# Stepwise changes to an antibody against RpfG

The target was the cyclic di-GMP phosphodiesterase response regulator RpfG from the Terrabacteria group, possibly a single domain of it: MLPIADWVLKHHEWWNGGGYPLALSGEEIPLECRILAIADAYDAMTSDRPYRKAMSHAAAVKELQAYSGRQFDPSLVDIFTSIYGEHA

The starting binder was an antibody Fv: VH: EVHLLESGGNLVQPGGSLRLSCAASGFTIDDYPMSWVRQAPGKGLEWVSGVSGIEDTIDYADAVKGRFTITRDNSKNTLYLQMNSLRAEDTAIYYCAKDLRPIDPGAFDSWGQGTLVTVSS VL: DIQMTQSPSSLSASVGDRVTITCQASQDISKFLAWYQQKPGKAPELRIYDASSLQTGVPSRFSGSGSGTDFTFTISSLQPEDIATYYCQQDFKRLLTFGPGTKVDIK

Backbone model:
């Protein structure tokens, strides 16, 4: 078993089963993959790119909340926003 | 101001090919998911294809899968739809649409005026 | 795919009337539903997202409600410029689908 390779493969799974590659849903998705999905989306939104300036922390958190229950595990979004809301 | 301008619609024979363009201004197309939505004459709206804003995940409706290719050129701030093996049922106005939210396709808060594709012999 | 239906397919009402359109999804889509207005010869315009959130610049006579599988779009007092076809659209899953549309006319 290659746990890191498995996490990279599955971190595009959506909480609601609409993701890939296996269309896993809910707790079928490894916890590490559910965490990585949120962290990757946040990092992508808050990082500068050649054609896009970074979002503010507050805007990125609002977008994570908007996708809660769709792409992202709702309980992990709540934890993430609680932690980052205090330290942003 | 957000603005989307489609072009490239034309009359084409069945089996032919066509490339649509959507020039965007007022925002960076890399920031938001983008989609093509079509409407056959006198009919409803049909989502055709989309690309996500962050991961560049691409999806196609079953009716066009394998025949159409969506691409995004961030340097030109332009979305493309390459349409191959065209059929009469592909006849429609093709709209370019920008998503409200930045991660994955959802509600479309901006639309172009559309470009007409007619597939007829 | 998530199939969307709308009711009625068309309606006629007088200026000032309350107009109600319904939309049903083939499965639970939570709040992930949008409503569009398409005036004749024009591109669609977003009116409601997330089932009940009013898009910026949209008159307050427009509203949306519902969750799960059953959704309602309401025009509280129909105006002449509201002549259009109205579409619902789910954005719960990646393969986005629209309802068949409801045509609204003035008597």
């Amino acid at each position: 078993m290659l746990p890191i390779a498995d996490w990279v493969l599955k971190h595009h799974e959506w909480w609601n089963g609409g993701g890939y590659p296996l269309a896993l849903s809910g707790e079928e998705i490894p916890l590490e993959c559910r965490i990585l999905a949120i962290a990757d989306a946040y990092d992508a939104m808050t990082s500068d790119r050649p054609y896009r300036k970074a979002m503010s922390h507050a805007a990125a958190v609002k977008e994570l909340q908007a996708y809660s229950g769709r792409q992202f595990d709702p309980s992990l979004v709540d934890i993430f926003t609680s932690i980052y809301g205090e330290h942003a | 101001e957000v603005h989307l301008l489609e072009s490239g619609g034309n009359l084409v024979q069945p089996g032919g090919s066509l490339r649509l363009s959507c020039a965007a201004s007022g925002f960076t197309i890399d920031d938001y998911p983008m989609s093509w939505v079509r409407q056959a004459p006198g009919k409803g709206l049909e989502w055709v294809s989309g690309v996500s804003g962050i991961e560049d995940t691409i999806d196609y409706a079953d009716a066009v899968k394998g025949r159409f290719t969506i691409t995004r050129d961030n340097s030109k701030n332009t979305l493309y739809l390459q349409m191959n093996s065209l059929r009469a049922e592909d006849t429609a106005i093709y709209y370019c649409a920008k998503d409200l939210r930045p991660i994955d396709p959802g509600a479309f808060d901006s639309w172009g005026q559309g470009t007409l594709v007619t597939v007829s012999s | 795919d998530i199939q969307m239906t709308q009711s009625p397919s068309s309606l006629s009402a007088s200026v000032g009337d309350r107009v109600t359109i319904t939309c049903q999804a083939s499965q639970d889509i939570s709040k992930f539903l949008a409503w569009y207005q398409q005036k004749p010869g024009k591109a669609p315009e977003l009116r409601i997202y997330d089932a009940s959130s009013l898009q910026t610049g949209v008159p307050s006579r427009f509203s949306g409600s519902g969750s799960g599988t059953d959704f309602t779009f309401t025009i509280s007092s129909l105006q002449p410029e509201d002549i259009a076809t109205y579409y619902c659209q789910q954005d719960f899953k990646r393969l986005l689908t629209f309802g068949p549309g409801t045509k609204v006319d003035i008597k």

The target site combined helical residues, including M45, E63 and Y67, with loops carrying W14, N16, Y51, R52, R70 and Q71. The antibody's CDR-H3 loop lay against the helices and reached toward R70, where the light chain also made contact. Numbering runs sequentially along each chain, not by an antibody scheme.

All structures and binding effects described here were computed, not measured. Each step modified the working design, meaning the best one so far.

## 1. Heavy-chain 101 and light-chain 91

With heavy-chain R101→K + light-chain D91→S, binding was predicted to weaken. In CDR-H3, R101 had formed a salt bridge with target E63 and rested against A66 and Y67. In CDR-L3, the D91 backbone had hydrogen-bonded to target R70. The variant could not be placed reliably, so contacts could not explain the loss. The starting design stayed.

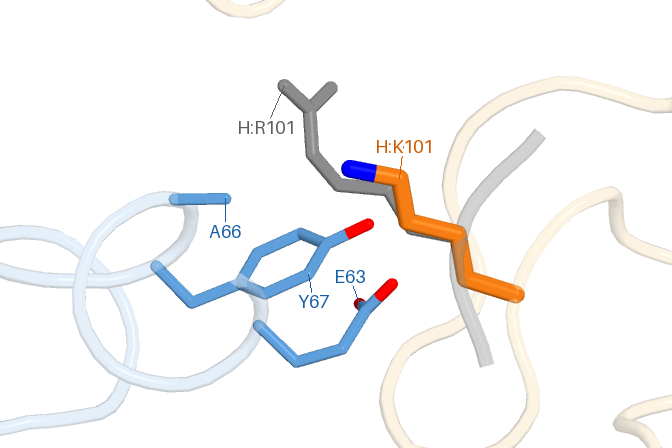
Heavy-chain R101→K near target E63, A66 and Y67, with the old side chain gray, the new one orange and target residues blue. The close-ups each come from a single predicted structure, whose polar contacts are dashed; some don't hold up in repeat predictions, and the text doesn't count them.

## 2. Heavy-chain 55 and light-chain 31

The computed verdict on heavy-chain E55→L + light-chain K31→N was little change. The CDR-H2 leucine traded glutamate's contact with target H12 for nonpolar packing on A41, while the CDR-L1 asparagine lost lysine's faint touch on target A66. These exchanges seemed minor, and neither replacement was kept.

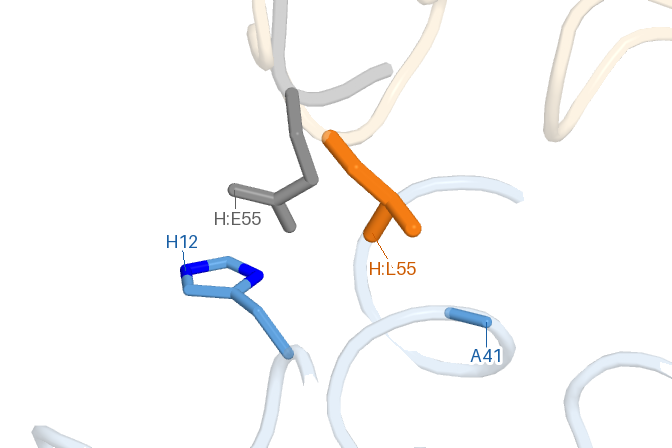
Heavy-chain E55→L with target H12 and A41.

## 3. Heavy-chain 104 and light-chain 92

Heavy-chain D104→G + light-chain F92→W improved predicted binding. Glycine gave up aspartate's packing on target W14 and Q71, but hydrogen-bonded through its backbone to R70 and Q71. Tryptophan kept phenylalanine's hold on target N16 and spread onto G69 and R70.

Removing a side chain may have let CDR-H3 settle closer while the larger ring covered more surface, though the effects could not be separated. Heavy-chain R101 lost its salt bridge, yet this became the working design.

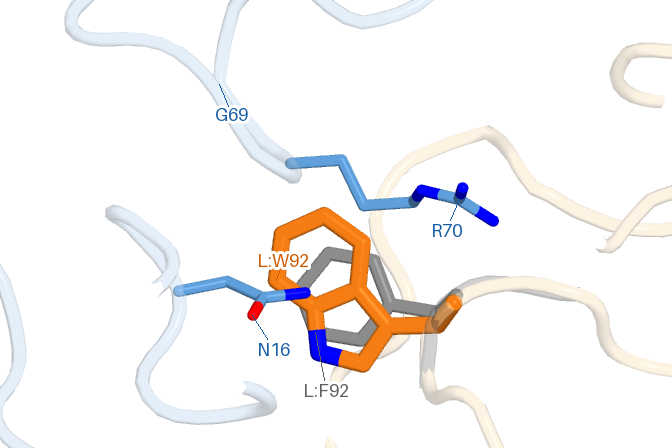
Light-chain F92→W with target N16, G69 and R70.

## 4. Heavy-chain 102 and light-chain 30

When heavy-chain P102→V + light-chain S30→G was applied, modelled binding strengthened. Valine retained proline's packing on target M55 and E63, reached M45 and added a backbone hydrogen bond to E63. Unlike proline, valine has a backbone NH to donate, a plausible source of the gain. Light-chain 30 made no lasting contact either way, although glycine could have acted indirectly. Both replacements were carried forward.

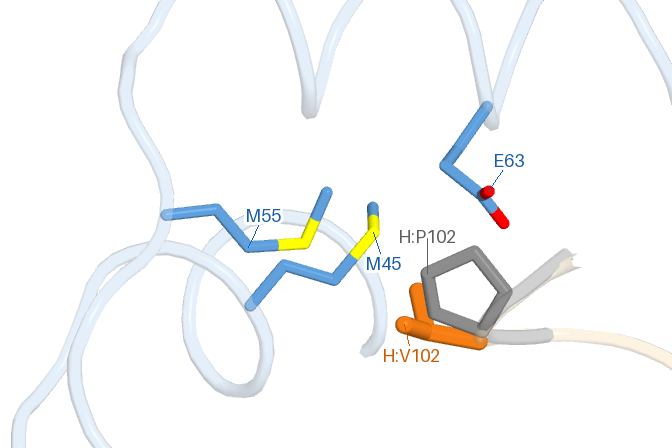
Heavy-chain P102→V with target M45, M55 and E63.

## 5. Heavy-chain 30 and 55

For heavy-chain D30→G + heavy-chain E55→L, the predicted verdict was steady. In CDR-H1, aspartate had grazed target Y51, and glycine merely grazed R52. Leucine again packed on target A41, apparently to little benefit. The working design was unchanged.

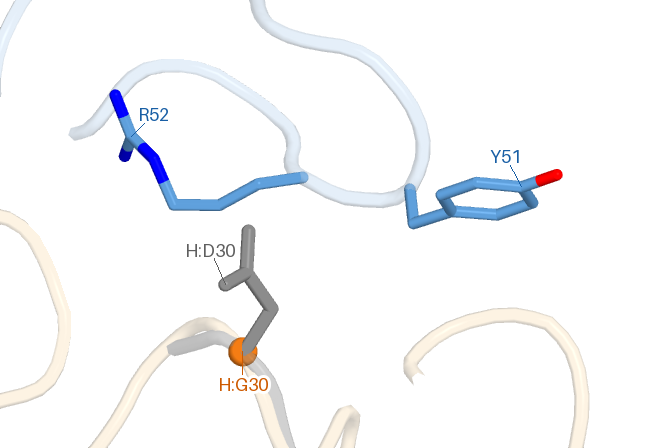
Heavy-chain D30→G with target Y51 and R52.

## 6. Light-chain 32 and 92

Light-chain F32→Y + light-chain W92→F reduced expected binding. The CDR-L1 tyrosine hydrogen-bonded to the target S68 backbone but lost phenylalanine's packing on Y67, and the smaller ring at 92 no longer covered target G69. Heavy-chain G104 and P105 also lost their backbone bonds to target R70. New polar contacts, including a salt bridge from light-chain D91 to R70, apparently did not compensate. The pair was dropped.

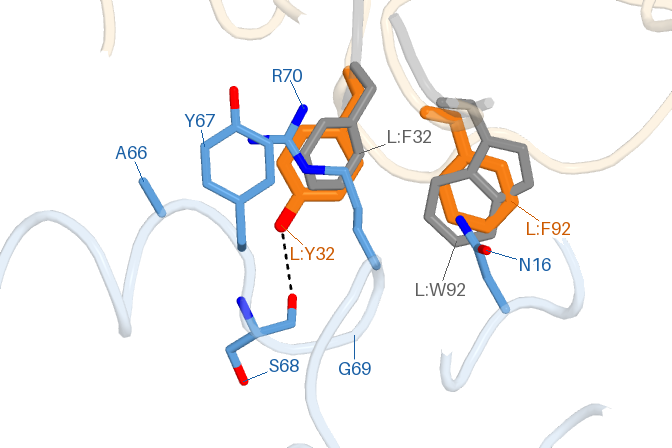
Light-chain W92→F + light-chain F32→Y with target N16, Y67, S68, G69 and R70.

## 7. Light-chain 32 and 92

With light-chain F32→Q + light-chain W92→V, binding was predicted to weaken greatly. Glutamine hydrogen-bonded to target R70 but left Y67. Valine kept the backbone bond to target N16 and none of tryptophan's packing. Aromatic faces can lie against arginine's flat guanidinium group, so removing both rings probably left target R70 poorly enclosed. Neither replacement was kept.

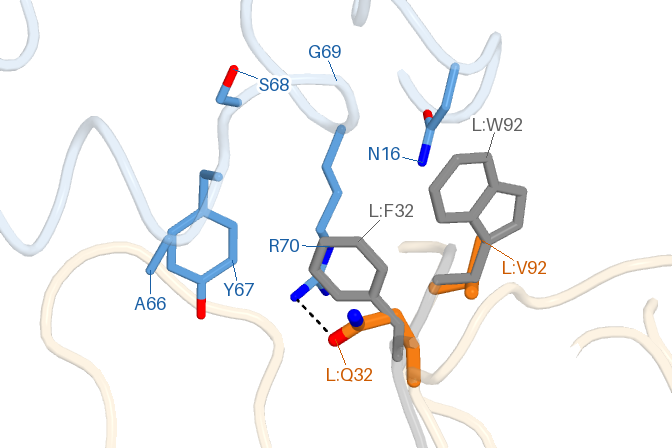
Light-chain W92→V + light-chain F32→Q with target N16, Y67, G69 and R70.

## 8. Heavy-chain 54 and light-chain 94

The modelled verdict on heavy-chain I54→F + light-chain R94→G was about even. In CDR-H2, phenylalanine packed on target A41 and A44, which isoleucine had only brushed. In CDR-L3, glycine surrendered most of arginine's contact with target W14 and Y20. Either the effects cancelled or both were small, and the working design stayed.

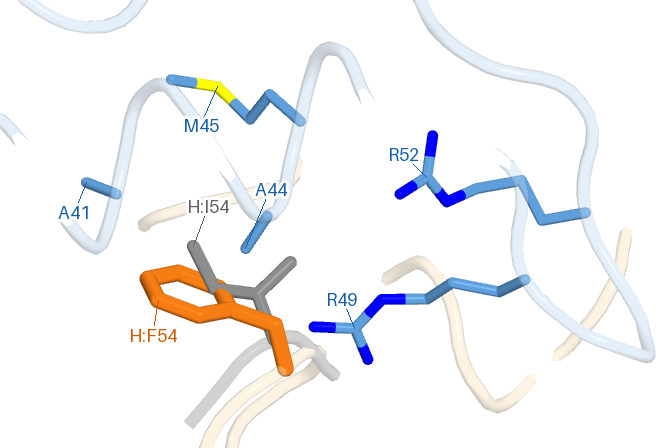
Heavy-chain I54→F with target A41, A44, M45 and R49.

## 9. Light-chain 32 and 94

Light-chain F32→V + light-chain R94→Y sharply reduced predicted binding. F32 had lain against target Y67 and R70, and R94 against W14 and Y20. No trustworthy pose emerged, leaving the cause unresolved, although losing the ring at 32 would fit step 7. The variant was set aside.

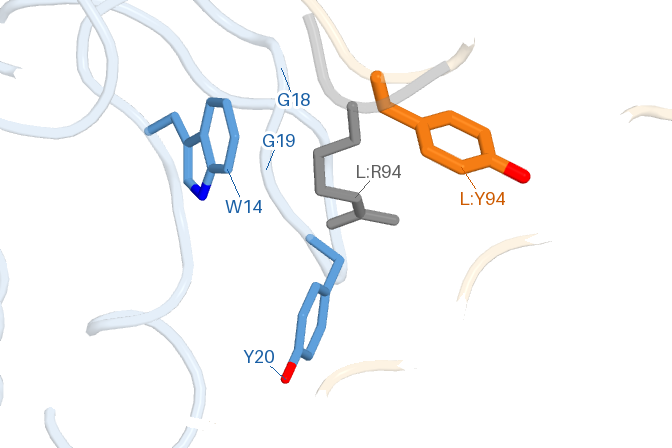
Light-chain R94→Y near target W14, G18 and Y20.

## 10. Heavy-chain 31 and light-chain 94

When heavy-chain D31→S + light-chain R94→I was applied, computed binding strengthened. The CDR-H1 serine still touched target R52, without aspartate's salt bridge. Isoleucine had no lasting target contact, though neighbouring light-chain K93 now packed on target N16. These contacts did not readily explain the gain, but suggested that neither original charge was essential. This became the working design.

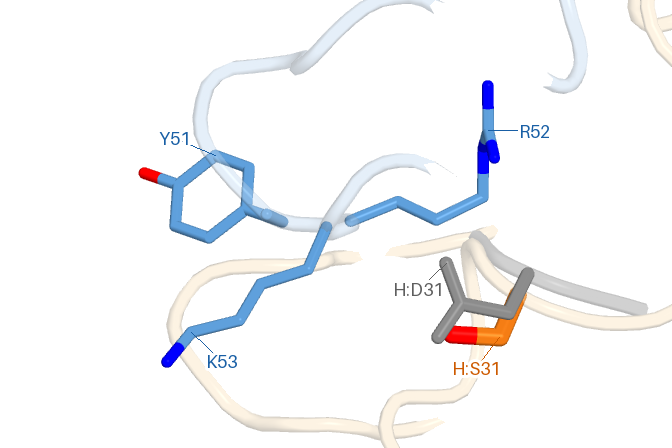
Heavy-chain D31→S with target Y51, R52 and K53.

## 11. Heavy-chain 54 and light-chain 91

For heavy-chain I54→N + light-chain D91→Q, the predicted verdict was much worse. By now I54 packed on target A41 and A44 and made a backbone bond to R49, all of which asparagine lost. Glutamine preserved the backbone bond from 91 to target R70. A polar amide was probably a poor match for the alanine methyl groups, though glutamine may have contributed. Both were discarded.

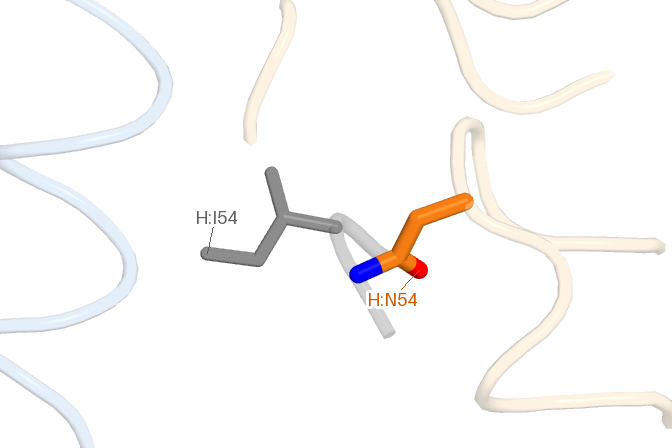
Heavy-chain I54→N, with the old binder laid onto the new pose and no target residue close enough to draw.

## 12. Heavy-chain 101 and 104

Heavy-chain R101→L + heavy-chain G104→N lowered expected binding. Leucine reproduced arginine's packing on target E63, A66 and Y67. Asparagine reached target W14 and bonded to Q71, but lost glycine's backbone bond to R70, while heavy-chain I103 left target E63 and L64. A side chain at 104 may have displaced the loop, though leucine's part was not isolated. The working design stayed.

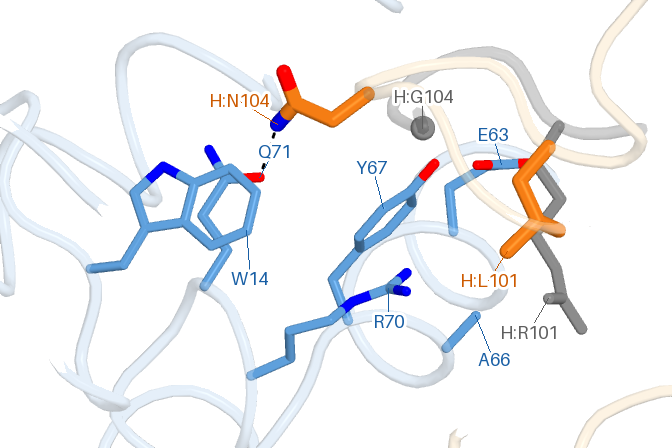
Heavy-chain R101→L + heavy-chain G104→N with target W14, E63, Y67, R70 and Q71.

## 13. Heavy-chain 104 and light-chain 91

With heavy-chain G104→D + light-chain D91→S, binding was predicted to fall steeply. Serine kept the backbone bond to target R70, whereas aspartate at 104 lost its own. Heavy-chain I103 again lost its bond to target E63 and its packing on L64. The repetition suggested that this turn fitted best with glycine, although every variant altering light-chain D91 had also scored lower in predicted binding. The pair was dropped.

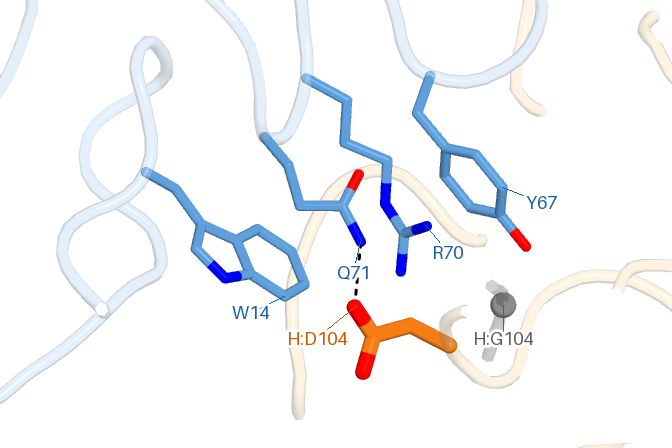
Heavy-chain G104→D with target W14, Y67, R70 and Q71.

## 14. Heavy-chain 54 and 57

The computed verdict on heavy-chain I54→H + heavy-chain T57→I was much worse. Histidine retained target A44 but lost A41 and the bond to R49. Isoleucine at 57, also in CDR-H2, packed on target H12 and Y20, where threonine had just skimmed Y20. As in step 11, heavy-chain G104 lost its bond to target Y67, hinting that polarity at 54 unsettled the wider interface. Neither replacement was kept.

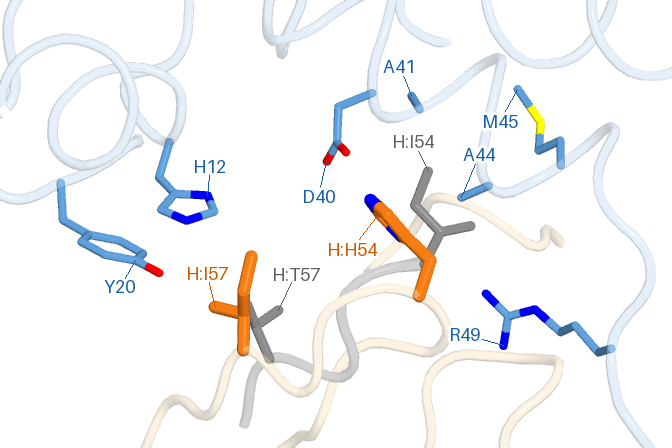
Heavy-chain I54→H + heavy-chain T57→I with target H12, Y20, A41, A44 and R49.

## 15. Light-chain 32 and 92

Light-chain F32→D + light-chain W92→H greatly reduced modelled binding. Aspartate formed a salt bridge with target R70, and histidine added a hydrogen bond to N16. However, their packing on target Y67 and G69 vanished, as did heavy-chain G104's bond to R70. Exposed polar pairs compete with water, which may explain why they could not replace broad aromatic contact. The pair was discarded.

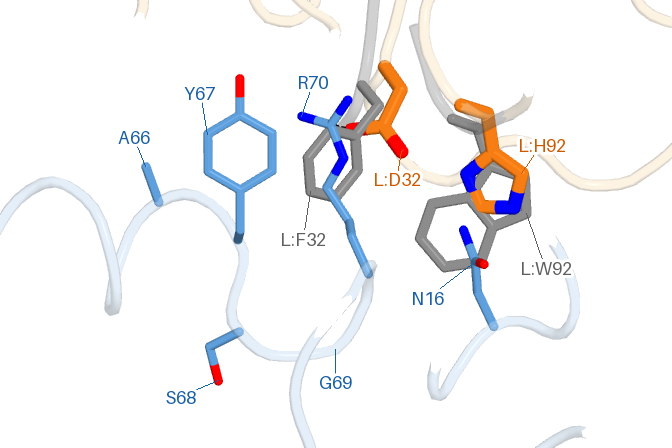
Light-chain W92→H + light-chain F32→D with target N16, Y67, G69 and R70.

## The resulting design

The best design came from step 10 and carried heavy-chain D31→S + P102→V + D104→G and light-chain S30→G + F92→W + R94→I. Its predicted binding was far better than the start's, with moderate confidence in the interface.

Its sequences were: VH: EVHLLESGGNLVQPGGSLRLSCAASGFTIDSYPMSWVRQAPGKGLEWVSGVSGIEDTIDYADAVKGRFTITRDNSKNTLYLQMNSLRAEDTAIYYCAKDLRVIGPGAFDSWGQGTLVTVSS VL: DIQMTQSPSSLSASVGDRVTITCQASQDIGKFLAWYQQKPGKAPELRIYDASSLQTGVPSRFSGSGSGTDFTFTISSLQPEDIATYYCQQDWKILLTFGPGTKVDIK

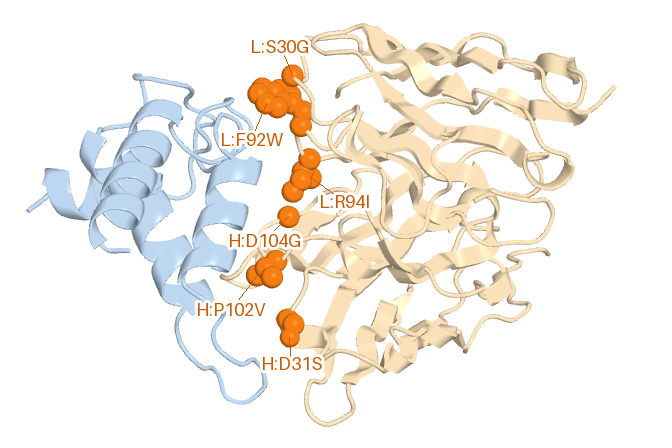
The final complex, with the target pale blue, the binder pale orange and side chains differing from the start as orange spheres.

## What this target wants

The predictions favored a close-fitting CDR-H3. Heavy-chain V102 and I103 supplied nonpolar side chains for target M45, M55, L64, Y67 and F72, and backbone bonds to E63. Heavy-chain G104, with no side chain, bonded to target Y67, R70 and Q71, while heavy-chain R101 packed along the helix.

They also favored aromatic light-chain F32 and W92 around target R70, light-chain D91 left in place, and a hydrophobic residue at heavy-chain 54 facing target A41 and A44. Heavy-chain 30 and 55 appeared more tolerant.

Since replacements came in pairs, these preferences remain inferences. The predictions argued against a side chain at heavy-chain 104, polar residues at heavy-chain 54, and trading the light-chain aromatic packing for extra hydrogen bonds or salt bridges.